The starting design was an antibody Fv modelled against a bacterial YcfA family protein, lying across a helix near the beginning of the target sequence and reaching the loops and strand around it.

Target sequence: MSKWTATKAKYVLAALLQIGWNIKRQSGSHRILSRSNWPDYVFAFHDNEEIGPRMLARIAKHTGLRPEDL

Starting design: VH: QVQLVQSGAEVKKPGASVKVSCKASGYTSGIYFNHWVRQAPGQGLEWMGTIPPYSDSINYAQKFQGRVSMTRDTSTSTVYMELSSLRYEDTAVYYCARLVYTPRISGGRLDFIQKSYWGQGTLVTVSS VL: QSVLTQPASVSGSPGQSITISCTGTSSDVDLIDSLSWYQQHPGKAPKLMIYEATNRASGVSSRFSGSKSGNTASLTISGLQAEDEADYYCFSNPNPLTGVFGGGTKLTVL

Here is the predicted structure of the unmutated complex.
């Protein structure tokens, strides 16, 4: 079982981009991320917002992010 | 640690294009992004854009939108910047830089130590 | 004009402390929170001194410190030495795909 440690949203976004996610569109609400063979994911966090372990695990399920990517 | 080695100086005429390369050697652990920055003689540093290593979310400074293209070849660890429709004011030293974010746990949260690595610069002179 | 405003020049004598300011022109406080300071000697590539407004980069002398207040970040150099004479740039990169430099400050050591 991998463990998640809280971190700022800007670093989570950086890691998602590092593993191949793209910013498809930024609308008046949030960023829509895309990746080949994955459904689009809405990344709705401010850059300096802290993302805790439970939310990181949810992001991971939708994006393939792993703790070692951070 | 990583070393960034850029292609050599170039002399171009107005209206031409130039393509500068930046090859990374060494190992980079952590999250990193490649940036291009230029500096005209006697002037300040000017950010041109960012190209991620594996994402297609390339971002250009608005001033260069439409004239700049950044590409990468991951198999050779090389990034490129091409500037088209060159003008006299594009005479500058062009730098590639890699900003690296390395994780560290502090106080029960994940923080990142930042480092930057810079190429030696590439002088591009635009003259008739 | 740049989104980040720096004084064009500052000066000090050896042994003194000096401060270089960098002020955002917008209400976006993330610019200052994600601000770095770079030192550049003539003919050389820039060197990272401070990141995230207050963190000293690896290998940088403790004479260099960064601070922030409101929409202004400051670089303070204590115990000023001749080799500190250089150009100093603030740089903000609030997300990994962006960047903006201030106009730069020439530091003269008299």

All structures and effects described here came from a predictive model, not from measurement, and real binding may differ. Numbering is sequential along each chain, with binder residues marked heavy or light.

Heavy I31, F33 and Y54 and light P96 and L97 covered A14, A15, L17 and Q18 of the target helix, while heavy Y101 and F112 lay against target Y11. Light E52 formed a salt bridge with target K10. On one flank, heavy S55, D56 and S57 hydrogen-bonded to target W21, N22 and I23. On the other, heavy L110 followed the target loop from T5 to T7, and heavy R109 paired with target E50. Each trial was compared with the parent sequence, the best design up to that point.

Trial 1, heavy I31->V, sharply reduced predicted binding. The isoleucine had rested on target A14, A15 and Q18, and the valine variant could not be placed reliably. Alanines leave a shallow surface on a helix, and the extra carbon of isoleucine may have been needed to reach it.

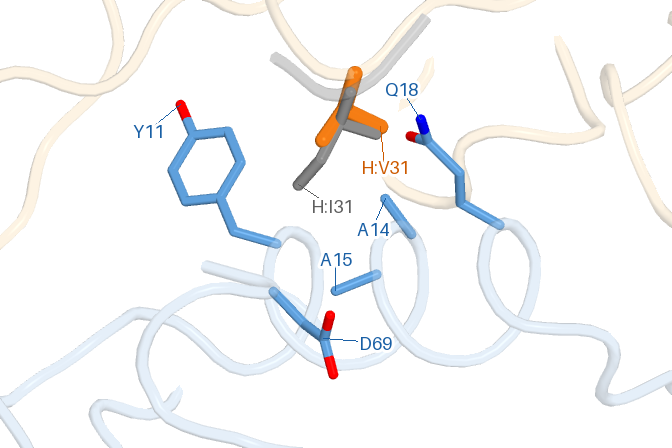
Heavy I31->V beside target Y11, A14, A15 and Q18, with the old side chain in gray, the new one in orange and target residues in blue. Here and below, any dashes link polar atoms that lie close in one sampled model; a bond that most other predictions lack is treated as absent in the text.

In trial 2, heavy R109->P was predicted to bind far worse. The arginine had formed a salt bridge with target E50, and the variant gave no dependable binding arrangement. Proline removes the charge and restricts the backbone, which could also have disturbed the neighboring backbone bond between heavy L110 and target A6.

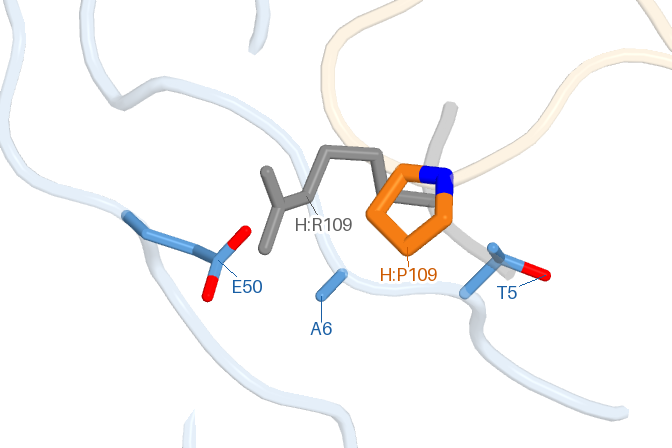
Heavy R109->P, laid onto the earlier design's pose, with target T5, A6 and E50.

Trial 3, heavy L110->I + light T98->Y, improved predicted binding. Isoleucine kept the hydrogen bonds to target A6 and T7 and the packing against T5, but no longer packed against T7 or L70. Heavy R109 also settled against target A6. Neither residue at light 98 made a consistent contact. A beta-branched side chain may suit the backbone pairing at heavy 110, but the edits were not separated. Both entered the parent sequence.

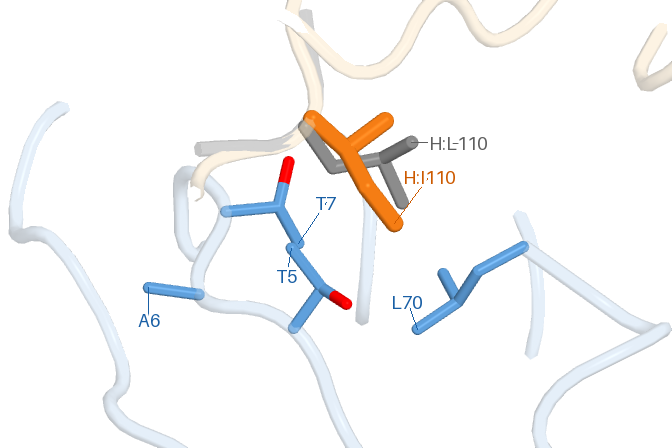
Heavy L110->I with target T5, A6, T7 and L70.

With heavy F33->I + heavy S57->G in trial 4, computed binding went down. The phenylalanine had covered target A14 and L17, whereas isoleucine only grazed L17. Glycine exchanged the serine's hydrogen bond to the target I23 backbone for one to N22, and heavy S55 shifted from target L17 to G20. Thinner coverage of the helix was a plausible cause, though either edit could have contributed.

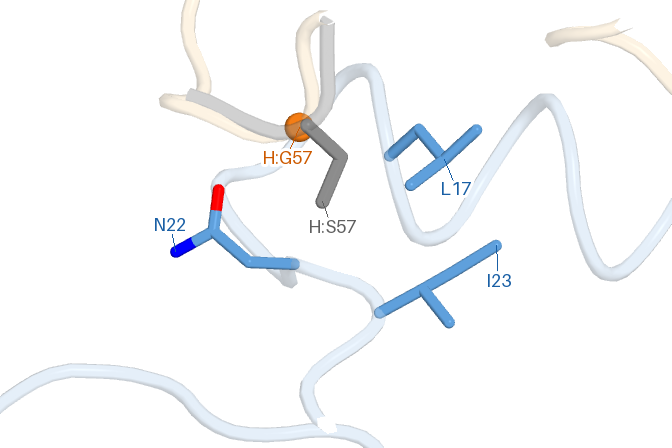
Heavy S57->G with target L17, N22 and I23.

In trial 5, light N95->S was strongly disfavored by the calculation. The asparagine had only brushed target R31 and D47, and the variant's position on the target was uncertain. Such marginal contacts did not explain so large a loss.

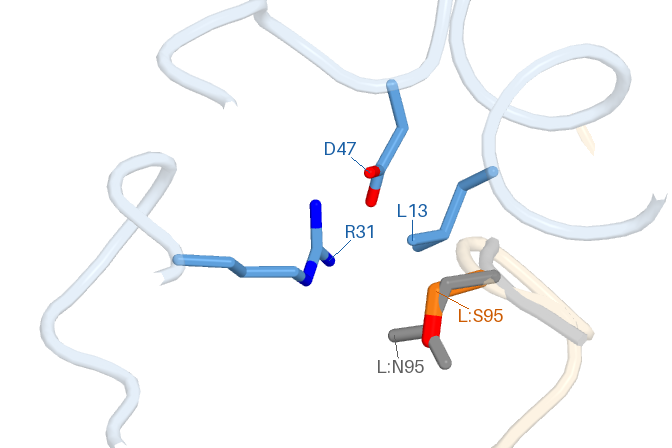
Light N95->S, laid onto the earlier design's pose, with target L13, R31 and D47.

Heavy F112->V, in trial 6, scored far below the parent sequence. The ring had spanned target Y11 and L70, while valine reached only Y11. Heavy Q114 also lost its hydrogen bond to target Y11, and heavy R109 its packing against target A6. A large ring here probably both filled space and supported the surrounding loop.

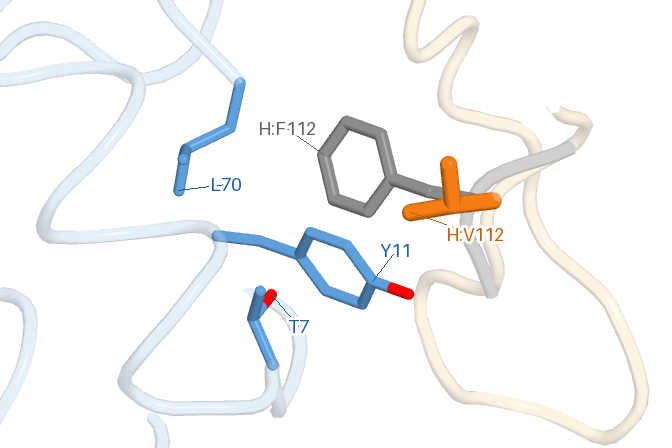
Heavy F112->V with target T7, Y11 and L70.

In trial 7, light P96->L was predicted to bind better. Proline had sat against target L13 and A14, whereas leucine lay against K10 and Y11. Heavy F112 gained contact with target T7 as heavy I110 lost its hydrogen bond there. The lysine's hydrocarbon stem and the tyrosine ring likely offered a good surface for a longer nonpolar side chain. The edit was carried forward.

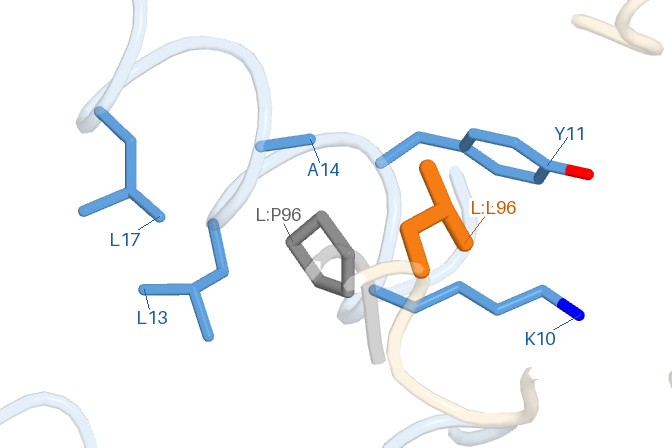
Light P96->L with target K10, Y11, L13, A14 and L17.

Trial 8, heavy G108->E, reduced predicted binding. Both residues merely skimmed target T5 and A6, so the added charge found no partner. Elsewhere, heavy G30 lost its backbone bond to target Q18, and heavy F112 came away from target T7. Glycine may have allowed a loop shape that a residue with a side chain adopts less easily.

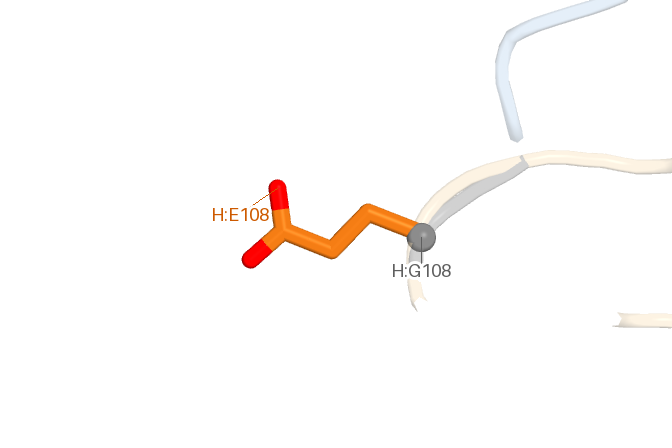
Heavy G108->E, with no target residue near enough to be drawn.

For heavy G108->L + heavy F112->M in trial 9, computed binding went down steeply. Leucine added nothing to the glycine's faint contact with target T5 and A6, and methionine held target Y11 but not T7. Hydrogen bonds from heavy G30 and Y32 to target Q18 disappeared, as did that from heavy S55 to target W21. This fitted the earlier single edits at both positions, without showing which mattered more.

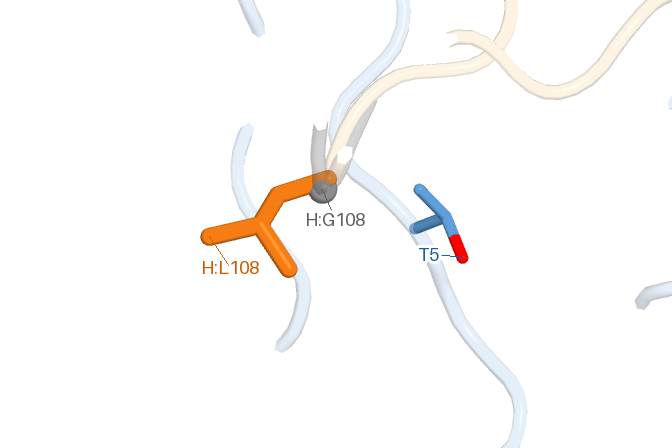
Heavy G108->L with target T5.

Trial 10, heavy S57->Y + heavy P103->I, was predicted to bind much worse. Tyrosine stayed against target I23 but hydrogen-bonded to N22 instead. Proline had rested on target L70, while isoleucine only just reached T7. Heavy R109 and I110 also lost their hold on target A6, suggesting that the proline had helped shape their loop, although its effect was not isolated.

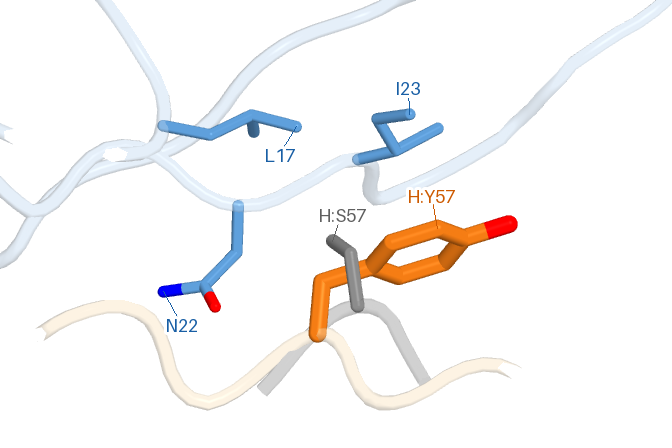
Heavy S57->Y with target L17, N22 and I23.

In trial 11, heavy Y54->G + light N95->S was favored by the calculation. Where asparagine had made only glancing contact, serine hydrogen-bonded to target R31 and D47 and added a backbone bond to D47. Glycine gave up the tyrosine's packing against target Q18. Heavy G30 and Y32 lost their bonds to that glutamine, and heavy F33 left target L17.

The same serine had been strongly disfavored in trial 5, so its effect appeared to depend on context. Removing the bulky tyrosine, having light L96 in place, or both may have let the binder settle toward target R31 and D47. Both edits joined the parent sequence.

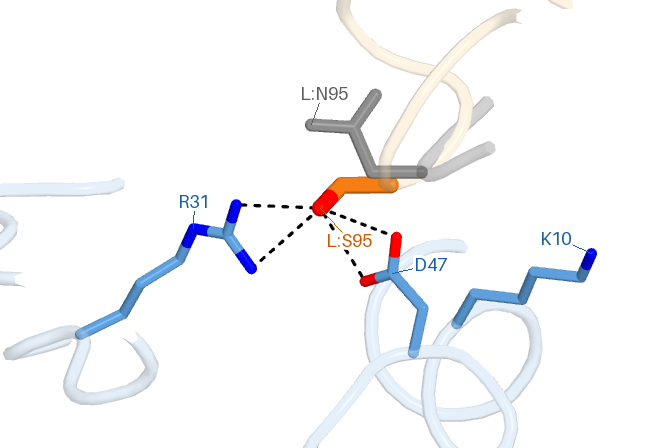
Light N95->S with target K10, R31 and D47.

Heavy G108->V + heavy R109->T scored below the parent sequence in trial 12. Valine remained at the fringe of target T5 and A6. The short, neutral threonine lost the arginine's packing against target A6 and E50, along with the salt bridge. Light D30 gained a hydrogen bond to target N48 but approached the like-charged D47. Poorer charge pairing and a stiffer loop were both possible causes.

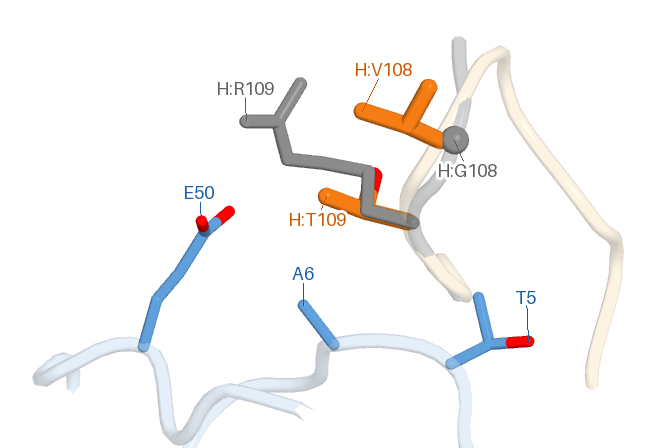
Heavy G108->V + heavy R109->T with target T5, A6 and E50.

Trial 13, heavy P52->S, left predicted binding essentially unchanged. Both residues made only slight contact with target L17, so little packing was at stake. A salt bridge between light E52 and target K8 was lost without evident cost. The parent sequence kept its proline.

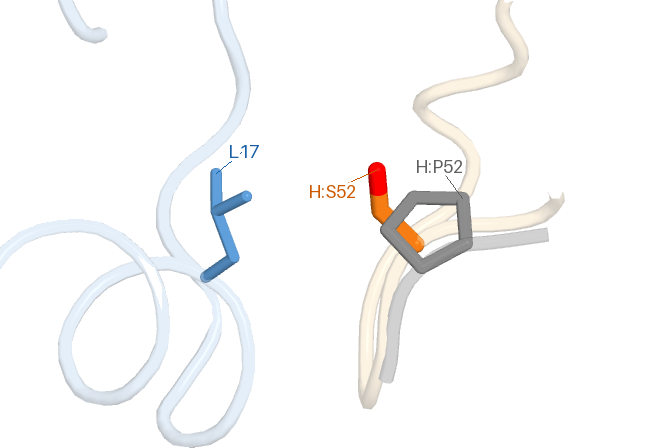
Heavy P52->S with target L17.

In trial 14, heavy F33->T reduced predicted binding. The ring had lain on target A14, while threonine made no lasting contact. Heavy S55 and D56 lost their hydrogen bonds to target N22. New packing by heavy P53 on target A14 and light L97 on target I23 apparently did not compensate for the smaller, more polar side chain.

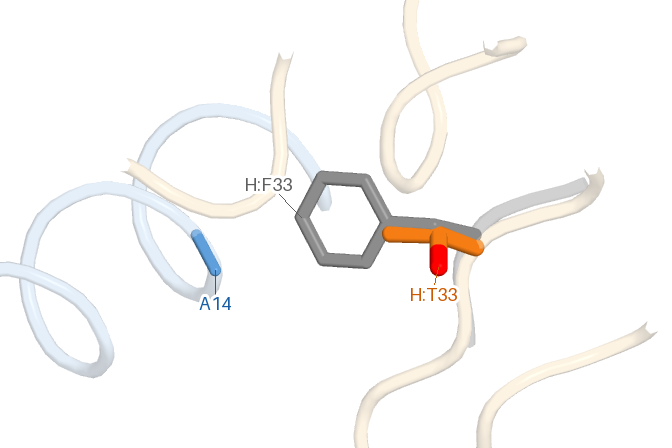
Heavy F33->T with target A14.

Light L96->E, in trial 15, was heavily disfavored by the calculation. Glutamate left the leucine's site on target K10 and Y11 and lay against L17. Light S34 lost its hydrogen bond to target K10, and heavy Q114 its bond to target Y11. Despite the nearby lysine, this position seemed to call for nonpolar packing rather than a negative charge.

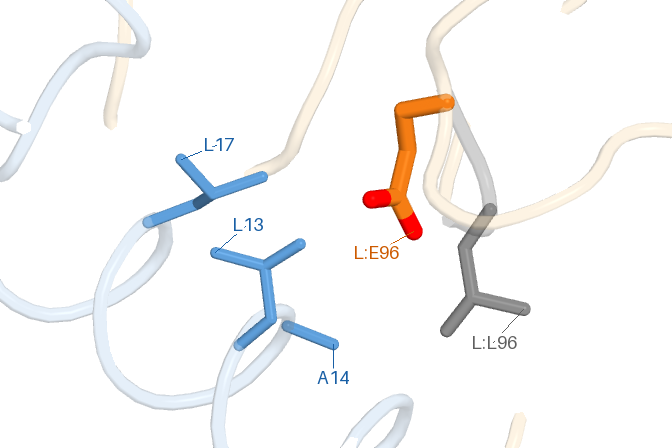
Light L96->E, with the old binder laid onto the new pose, beside target L13, A14 and L17.

With light S95->E in trial 16, computed binding went down. Glutamate kept the backbone bond to target D47 and replaced the serine's other hydrogen bonds with a salt bridge to R31 and a bond to Q26. It also brought its charge close to that of target D47, and the repulsion may have outweighed those gains.

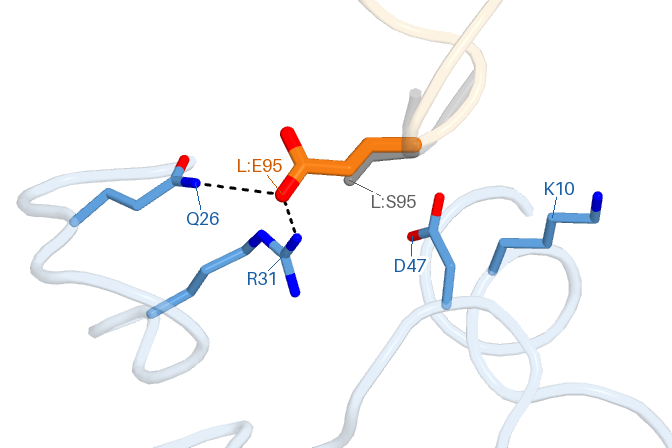
Light S95->E with target K10, Q26, R31 and D47.

In trial 17, heavy F33->Y scored about level with the parent sequence. Tyrosine covered target A14 as phenylalanine had, although heavy S55 lost its packing against target L17. Set beside the isoleucine and threonine variants, this suggested that the aromatic ring mattered and an added hydroxyl was tolerated. The edit was not kept.

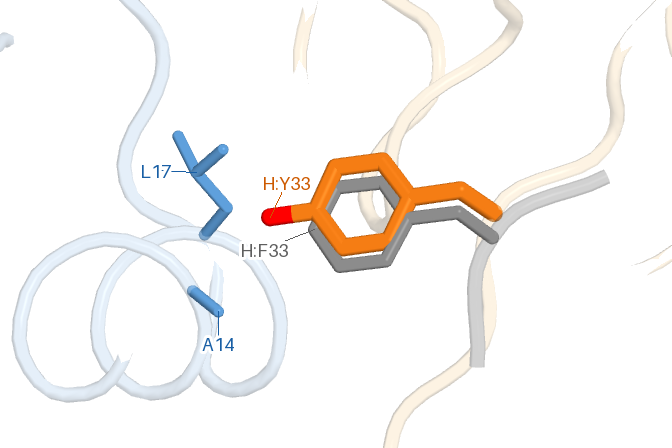
Heavy F33->Y with target A14 and L17.

After heavy S57->M + light Y98->S in trial 18, predicted binding was about the same. Methionine replaced the hydrogen bond to the target I23 backbone with packing against that residue, and serine gave up the tyrosine's faint contact with target Q26 and R31. Neither lost contact seemed essential, though the edits could have offset each other. Neither was carried forward.

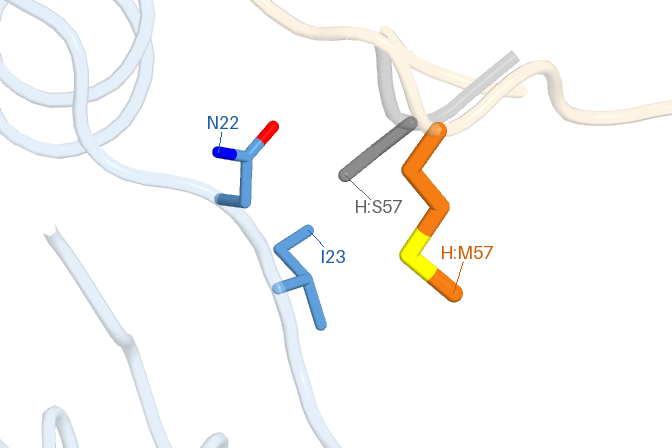
Heavy S57->M with target N22 and I23.

The best design overall came from trial 11. It carried heavy Y54->G + heavy L110->I + light N95->S + light P96->L + light T98->Y, had a confidently modelled interface, and was predicted to bind far better than the start.

Final design: VH: QVQLVQSGAEVKKPGASVKVSCKASGYTSGIYFNHWVRQAPGQGLEWMGTIPPGSDSINYAQKFQGRVSMTRDTSTSTVYMELSSLRYEDTAVYYCARLVYTPRISGGRIDFIQKSYWGQGTLVTVSS VL: QSVLTQPASVSGSPGQSITISCTGTSSDVDLIDSLSWYQQHPGKAPKLMIYEATNRASGVSSRFSGSKSGNTASLTISGLQAEDEADYYCFSNPSLLYGVFGGGTKLTVL

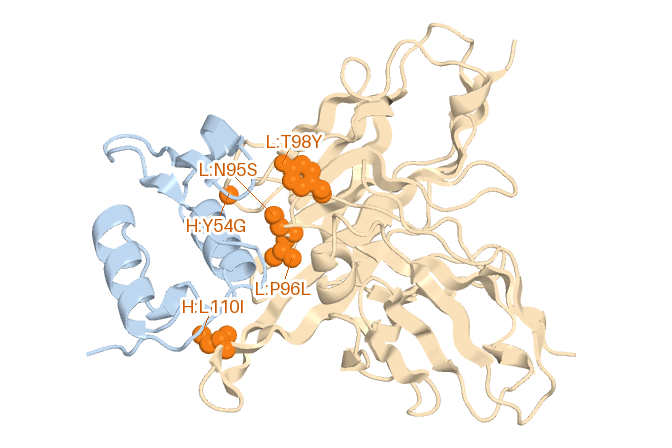
The whole final complex, with the target in pale blue, the binder in pale orange and side chains that differ from the start as orange spheres.

The predictions favored a binder that covered the target helix with sizeable nonpolar side chains: isoleucine at heavy 31 and an aromatic ring at heavy 33 around target A14, and phenylalanine at heavy 112 and leucine at light 96 around target Y11. Beside this core, they favored keeping heavy P103 against target L70, glycine at heavy 108, arginine at heavy 109 for target E50, and the backbone of heavy I110 paired with target A6, although some of this evidence came from combined edits. A small, neutral hydrogen-bonding residue at light 95 suited target R31 and D47, but was favored only in the design that also had heavy G54 and light L96. Heavy Y101 and light E52 also engaged the helix but were never varied.

The calculation disfavored shrinking the core nonpolar side chains, replacing the glycine at heavy 108, and placing glutamate at light 95 or 96, even with a positive target residue nearby. Heavy 52 appeared to leave room for variation, as did heavy 57 and light 98 with less certainty.